Reshaping a minibinder against a Chloroflexota protein

The starting design is a 63-residue minibinder with three helices and a trailing loop. It sits against a gluconate 2-dehydrogenase subunit 3 family protein from Chloroflexota, or possibly one domain of it. All structures here are computed models, and the binding outcomes are predictions drawn from them, not measurements.

Target sequence: MDVKTMTTTNEILSADQRALLSAALNCIIPAQGEMPAAGDLDIGGFVESVAAGNAESRRRLLEGLVQIQLVAAEQGGDFQALPADAQMDALRAVESSASEFFQYLVTQTYRGYYTNETVTSLLSYRAPNRQDYDPLPFDDSLLEPVRQRGQIWVPTNG

Starting binder sequence: MSLEERLQKLLKEDPKAAVAAVKEMFKNMDNANYSEEEVKAIFKVAREIEKELGYEPPFPPDR

Co-folded model of the target and the binder:
Amino acid sequence: MDVKTMTTTNEILSADQRALLSAALNCIIPAQGEMPAAGDLDIGGFVESVAAGNAESRRRLLEGLVQIQLVAAEQGGDFQALPADAQMDALRAVESSASEFFQYLVTQTYRGYYTNETVTSLLSYRAPNRQDYDPLPFDDSLLEPVRQRGQIWVPTNG
Amino acid sequence: MSLEERLQKLLKEDPKAAVAAVKEMFKNMDNANYSEEEVKAIFKVAREIEKELGYEPPFPPDR
């Protein structure tokens, strides 16, 4: 990849914008038990890198973050500084007022979360094992990408 | 059988394999040729894994 022909694939947000994004992600997927909140992982980095892929997605993310801060200002401050219940109210307002952005943000949050190694290791470990004697009880076509790349849950990880 | 039906069956029969499958599908989603229906199914099954662990986040992706 020739990094010098374009902006870096990951760095389109300021530090303040990353803090804002992380706070929003923590509201979308909060911590529960051993499961971490999305903003406490590098899910913000995943969201930023996907947005950096083209000008439209970059603009969508940047404009959406502005919408979050505009709604947060009505709650009395920067989104990341609001108490948790005010942050939730602000995101519900954004869900109503900027629904396309909000749906995009939730979608990318879940994509990042379910590809994060910490998350998927925890889910795999905690999932009930109802049958572990036949690794192919399901249709091979579901795992075509996995087979081409090898096993994604190799014994060294689990 | 649809992707959703196949993933639902996998989740019931081998939850650890379902987690691995969902992870790989999300990892390759930009490069894979999944339909809108298939993408929704992947998110729905991921959501069901969370529900089995007793977790319901406030902004679910399956809308």

The binder's first helix rests near the target's L142, while its second runs along the target from R111 to R130. The third helix lies against the target's T107, Y110 and Y114, and the trailing loop tucks the binder's F59 among target residues including I28, M88 and F102. Each step changes the binder and compares the result with the running best, initially this design.

Is complex formation favoured or disfavoured by P15L, in the second helix? Neither, the prediction says. The proline packs against the target's P128 and R130, whereas the leucine leans on neighbouring A127. One small contact seems to substitute for another, and the proline stays.

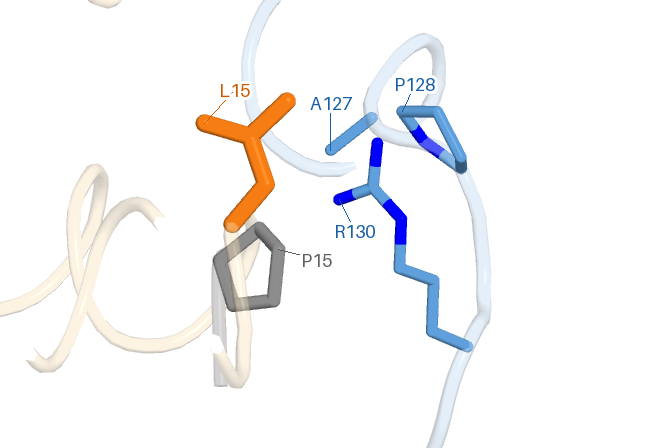
P15L beside the target's A127, P128 and R130, with the old side chain in gray, the new one in orange and target residues in blue. These views use one predicted model apiece and draw its polar contacts as dashes; the description keeps to bonds found in a majority of the models.

What is the net effect on binding of N33D, in the loop between the second and third helices? No net effect is predicted. The asparagine has no lasting partner, and the aspartate only grazes the target's P145, Q148 and I152. The added charge finds little to do, and the change is set aside.

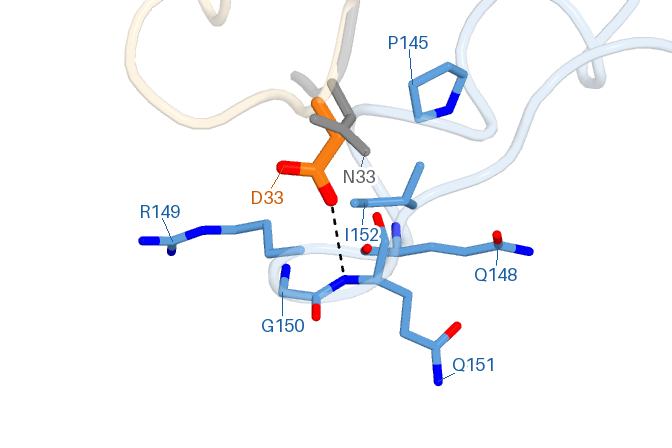
N33D with the target's stretch from Q148 to I152, along with P145.

What does F43H, in the third helix, do to predicted binding? Negative. The phenylalanine lies against the target's T107 and Y110, but with histidine the complex cannot be modelled reliably. A more polar ring may be a poor match for this patch, and it is not kept.

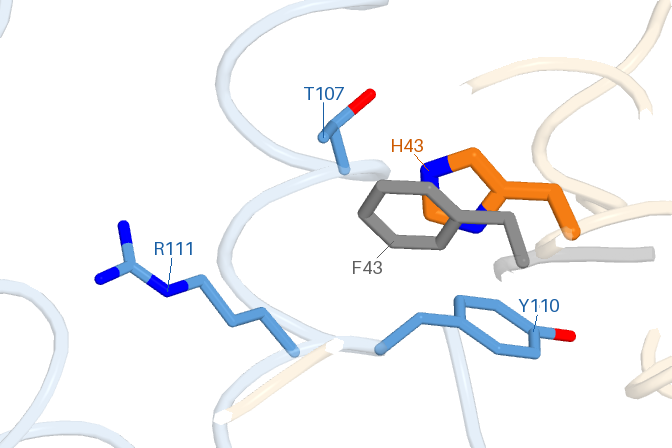
F43H near the target's T107, Y110 and R111.

Gain, loss or no change from F43M? A predicted gain. Methionine keeps the contacts with the target's T107 and Y110 and also reaches V106. It is hydrophobic like phenylalanine, but its flexible chain can probably follow the surface better than either ring. This becomes the running best.

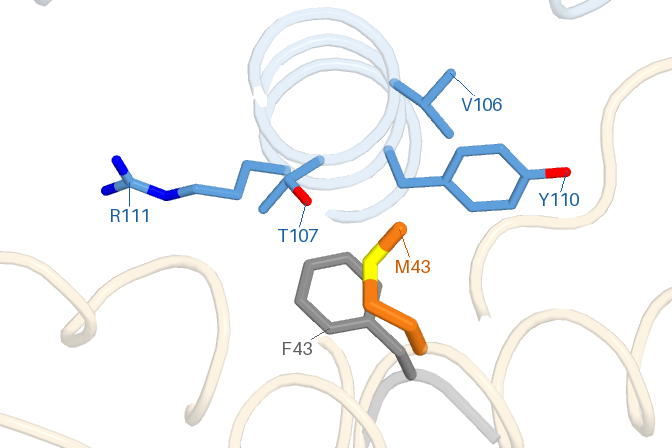
F43M with the target's V106, T107, Y110 and R111.

Could E38D and M43F together, both in the third helix, cost the binder some grip? Yes, the predicted grip loosens. The binder's E38 forms a salt bridge with the target's R149, and M43 covers the patch just described. The variant has no trustworthy placement. Restoring phenylalanine undoes the earlier gain, so the shorter acid cannot be blamed separately. Both changes are dropped.

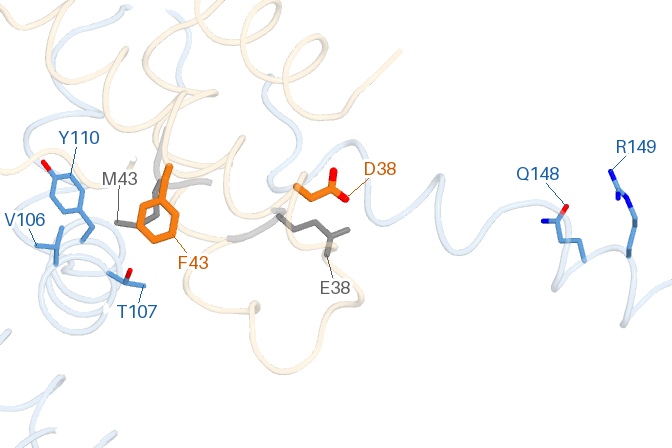
M43F and E38D with the target's V106, T107, Y110, Q148 and R149.

Does V22Y, in the second helix, outperform the running best? No, it is predicted to underperform. The valine just brushes the target's Y114, and the tyrosine variant yields no dependable model of the complex. There may be too little room for a large ring, so valine remains.

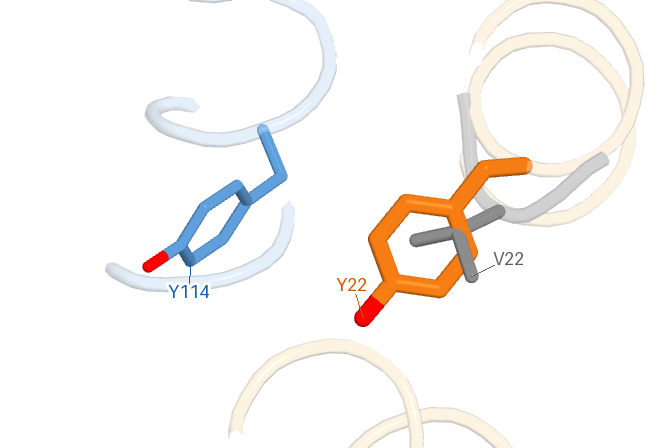
V22Y next to the target's Y114.

Does M25F, a turn further along, favour or disfavour the complex? The prediction disfavours it. Methionine rests on the target's L142, while phenylalanine holds no consistent contact, and the binder's P15 also leaves the target's R130. The rigid ring may be unable to reach where the flexible chain does. Methionine stays.

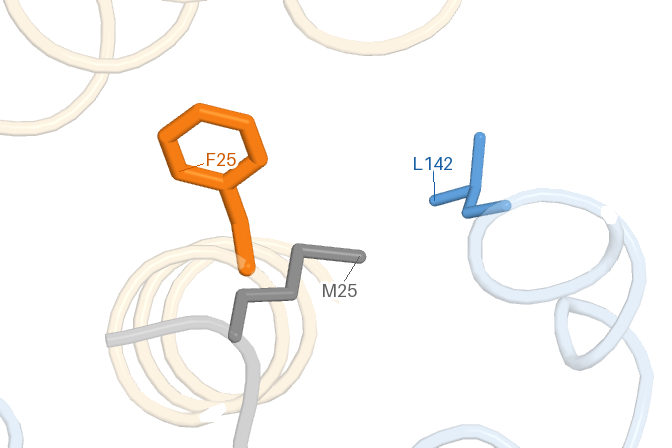
M25F and the target's L142.

What is the net effect of M29Q, also in the second helix? A net loss in predicted binding. Both side chains lie against the target's R111, and glutamine even adds a hydrogen bond to it. Elsewhere, the binder's I49 meets the target's L123, but M43 loses the target's V106. The new bond may not repay the cost of shielding a polar group from water, and the change is discarded.

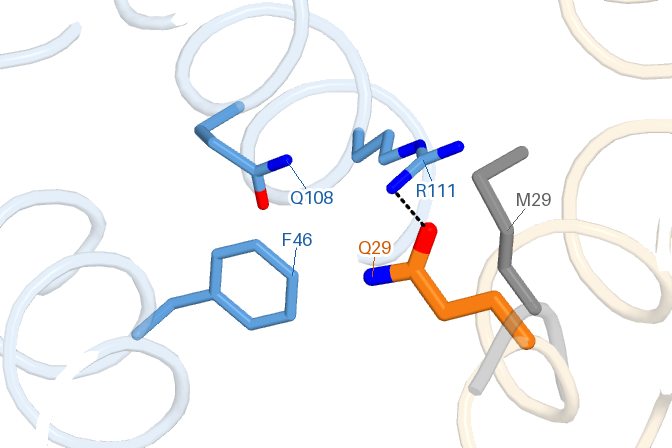
M29Q among the target's F46, Q108 and R111.

How does K23R, on the same helix, affect predicted binding? Negatively. Lysine makes a salt bridge with the target's E117 and a hydrogen bond with T120. Arginine still touches T120 but makes neither bond. The charge is unchanged, so the reach and shape of lysine seem to matter, and it is retained.

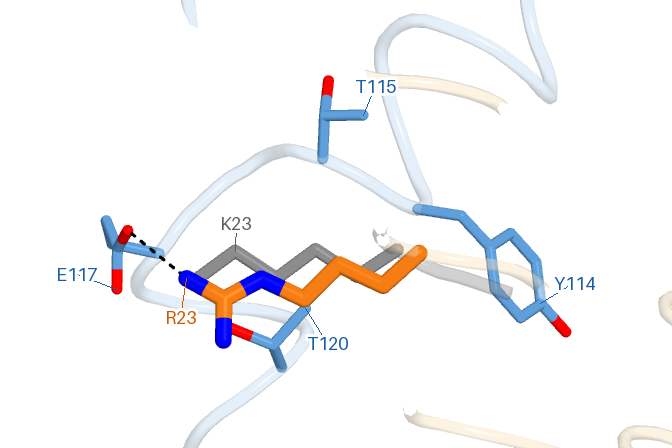
K23R with the target's Y114, T115, E117 and T120.

Gain, loss or no change from Y34N, in the loop after the second helix? No real change is predicted. Tyrosine only skims the target's L142 and R149, and asparagine has no regular partner. The binder shifts, and its F26 and A46 lose backbone hydrogen bonds to the target, apparently at little cost. The running best stands.

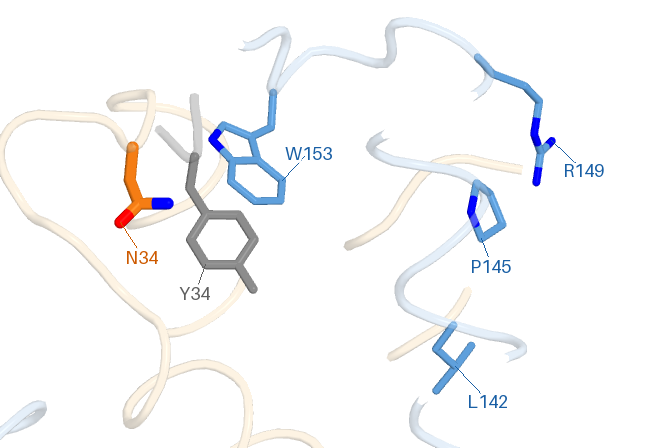
Y34N near the target's L142, P145, R149 and W153.

Could N33D cost any grip now that the binder carries M43? No, the predicted grip stays about as before. Here the asparagine touches the target's R149 and hydrogen-bonds to it through the backbone, while aspartate forms a salt bridge with it. Such pairs often add little when water competes for both charges, which may apply here. Asparagine stays again.

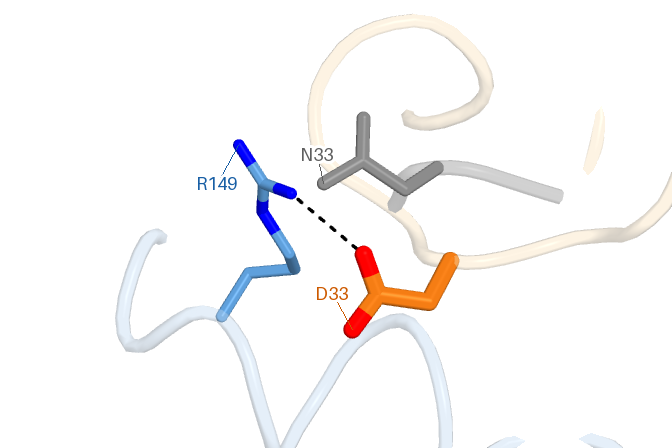
N33D and the target's R149.

Does F26Y, in the second helix, bind better than the running best? No, it is predicted to do worse. Phenylalanine nestles against the target's Y110, R111 and Y114. Tyrosine trades Y110 for T115 and loses a backbone hydrogen bond to R111, while the binder's M43 slips off the target's V106. The hydroxyl may displace a closely fitted ring, and the change is dropped.

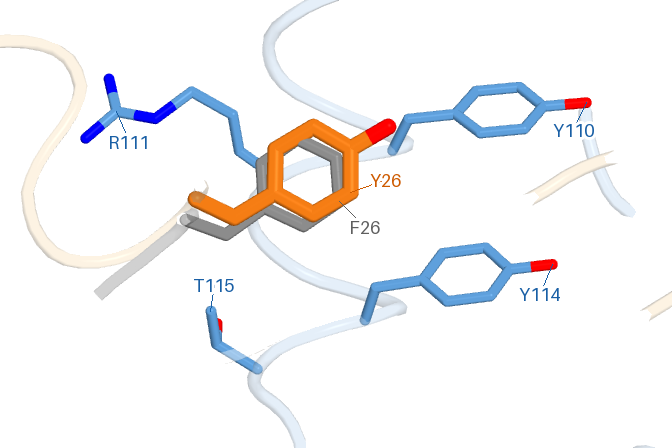
F26Y with the target's Y110, R111, Y114 and T115.

Is the complex favoured or disfavoured by F26Q? Strongly disfavoured, according to the prediction. Without the ring that meets the target's two tyrosines and arginine, no reliable binding arrangement emerges. Together with the tyrosine result, this suggests a site that prefers a wholly nonpolar ring. F26 stays.

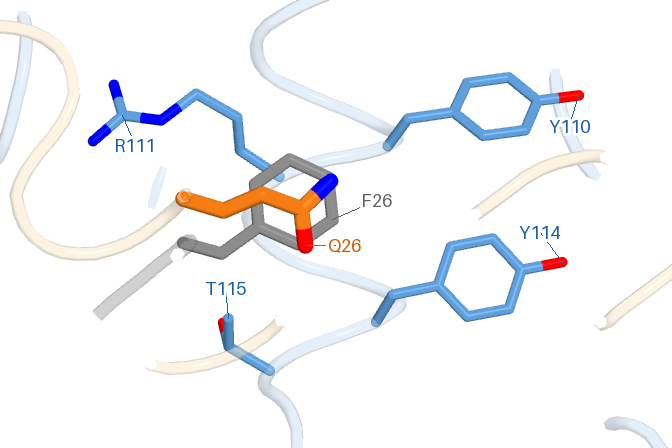
F26Q with the target's Y110, R111, Y114 and T115.

What is the net effect of R6T, in the first helix? Essentially none is predicted. In the running best, the arginine only grazes the target's D139, S141 and L142, despite its salt bridge in the starting model. Threonine still skims L142, and the binder's L3 picks up the target's V146. The position looks peripheral, and the change is not adopted.

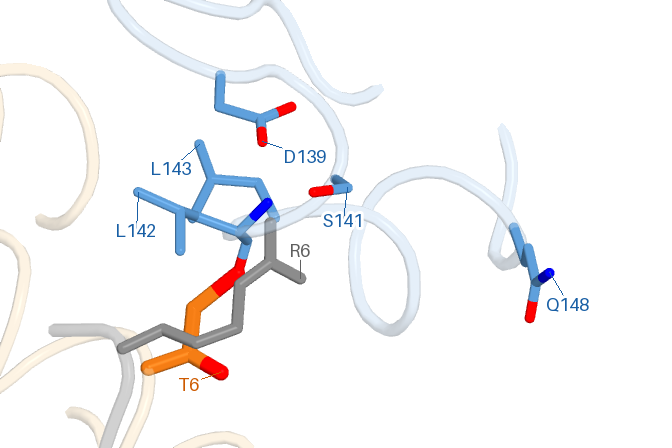
R6T near the target's D139, S141, L142, L143 and Q148.

What does E50Y, in the third helix, do to predicted binding? Positive, and by a wide margin. Glutamate hydrogen-bonds to the target's Y110 and Y114. Tyrosine instead packs against the target's M35, Y113 and Y114, with a hydrogen bond to Y113. The binder resettles, bringing its V22 onto the target's Y114 and its E56 backbone to the target's Q32. A ring probably suits these largely nonpolar surroundings better than a charge. This is the new running best.

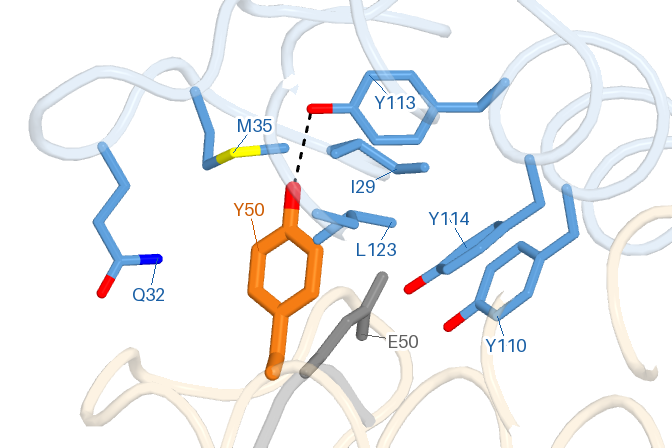
E50Y among the target's M35, Y110, Y113, Y114 and nearby residues.

Gain, loss or no change from R47K, one turn earlier? No appreciable change is predicted. Both residues lie against the target's Y110, and either long, positively charged chain seems able to cover the ring. Arginine is kept.

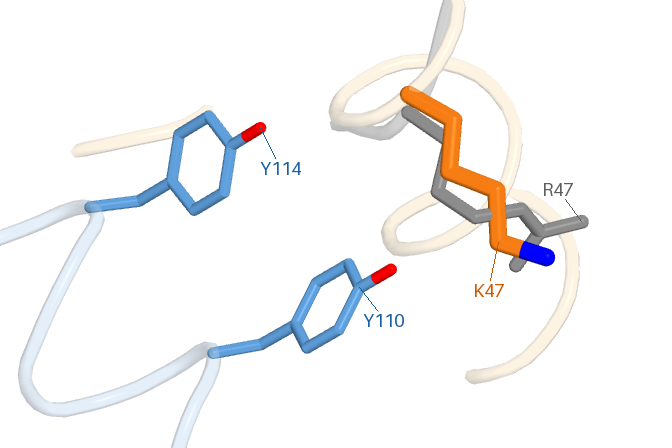
R47K beside the target's Y110 and Y114.

Could V45Q in the third helix, combined with P57M in the trailing loop, cost some grip? No, the predicted grip tightens. Neither residue at position 45 holds a contact with the target, and nor does P57, but M57 reaches the target's I29, Y110 and Y114. The binder shifts: its P58 moves from the target's I29 to P30 and M88, and its Y50 leaves the target's Y114. The methionine's hydrophobic packing is a plausible cause, but neither change is tested alone. Both join the running best.

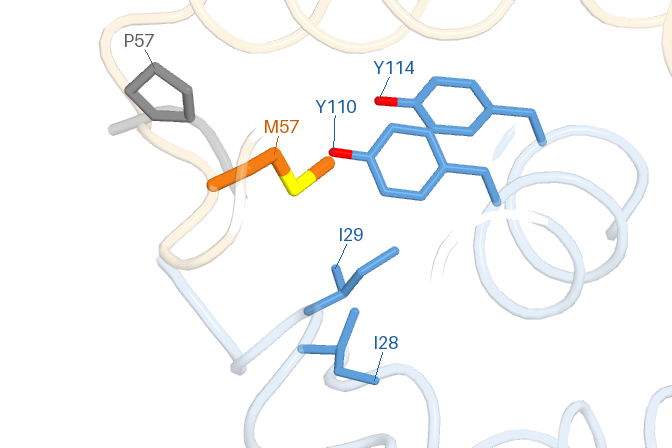
P57M with the target's I28, I29, Y110 and Y114.

Does A46L, in the third helix, outperform the running best? No, its predicted binding is far weaker. Alanine sits against the target's Y110 and Y114, with a backbone hydrogen bond to the latter. Leucine touches both rings but loses that bond, and the binder moves. Its V22 leaves the target's Y114, and its K16 loses hydrogen bonds to the backbone of the target's S124 and A127. The extra bulk probably wedges the surfaces apart, so alanine remains.

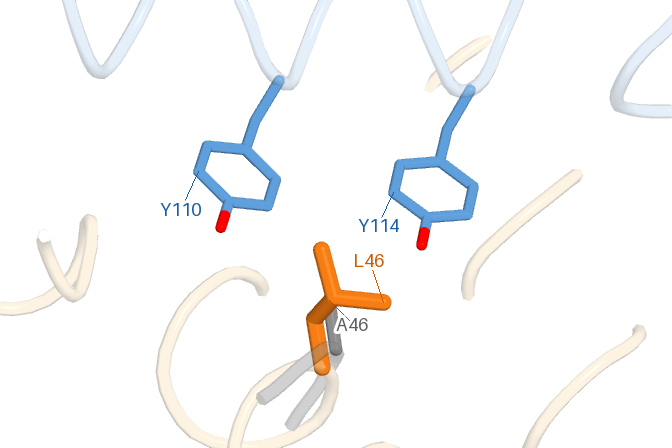
A46L with the target's Y110 and Y114, the old binder overlaid on the new pose.

Is complex formation favoured or disfavoured by P60G, in the trailing loop? Favoured, the prediction says. Proline has no lasting contact, and glycine only brushes the target's V106 and Y110. The gains appear nearby: the binder's R47 hydrogen-bonds to the target's Y110, while the binder's M57 and F59 reach the target's Y113 and E95, respectively. A freer backbone may let the loop settle, and the change is kept.

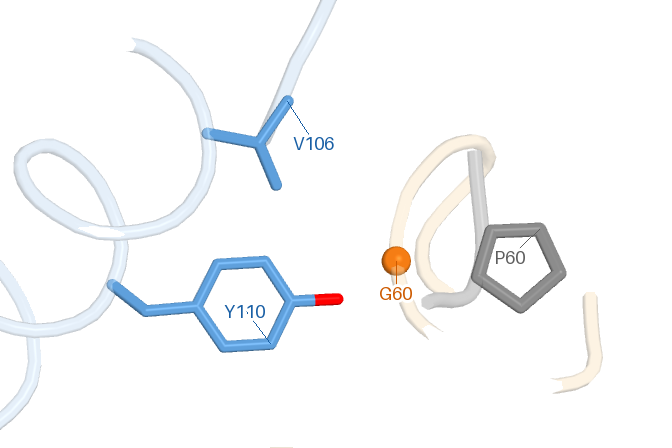
P60G near the target's V106 and Y110, the old binder overlaid on the new pose.

The best design overall carries F43M, V45Q, E50Y, P57M and P60G. It is predicted to bind far better than the starting design, and its interface is modelled with confidence.

Final binder sequence: MSLEERLQKLLKEDPKAAVAAVKEMFKNMDNANYSEEEVKAIMKQAREIYKELGYEMPFGPDR

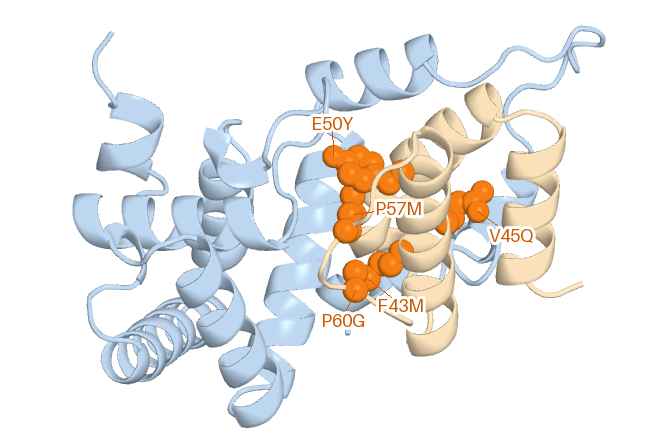
The final complex, with the target in pale blue, the binder in pale orange and side chains that differ from the start as orange spheres.

The predictions favour a binder that fits closely around the target's Y110, Y113 and Y114. That means a nonpolar ring at binder position 26, a flexible hydrophobic chain at 43, a small residue at 46 and a tyrosine at 50 reaching the target's M35 and Y113. In the trailing loop they favour glycine at 60, while M57, introduced alongside Q45, covers the tyrosine cluster and F59 occupies the pocket by the target's I28, M88 and F102.

Along the second helix, the models favour lysine at 23 for the target's E117 and methionine at 25 and 29. The binder's K16 and D30 supply further polar contacts, though neither is varied. The changes tried at 6, 15, 33, 34 and 47 make little predicted difference. What the predictions discourage is extra bulk at 22 or 46, polar substitutes at 26, 29 or 43, and a rigid ring in place of methionine at 25 or 43.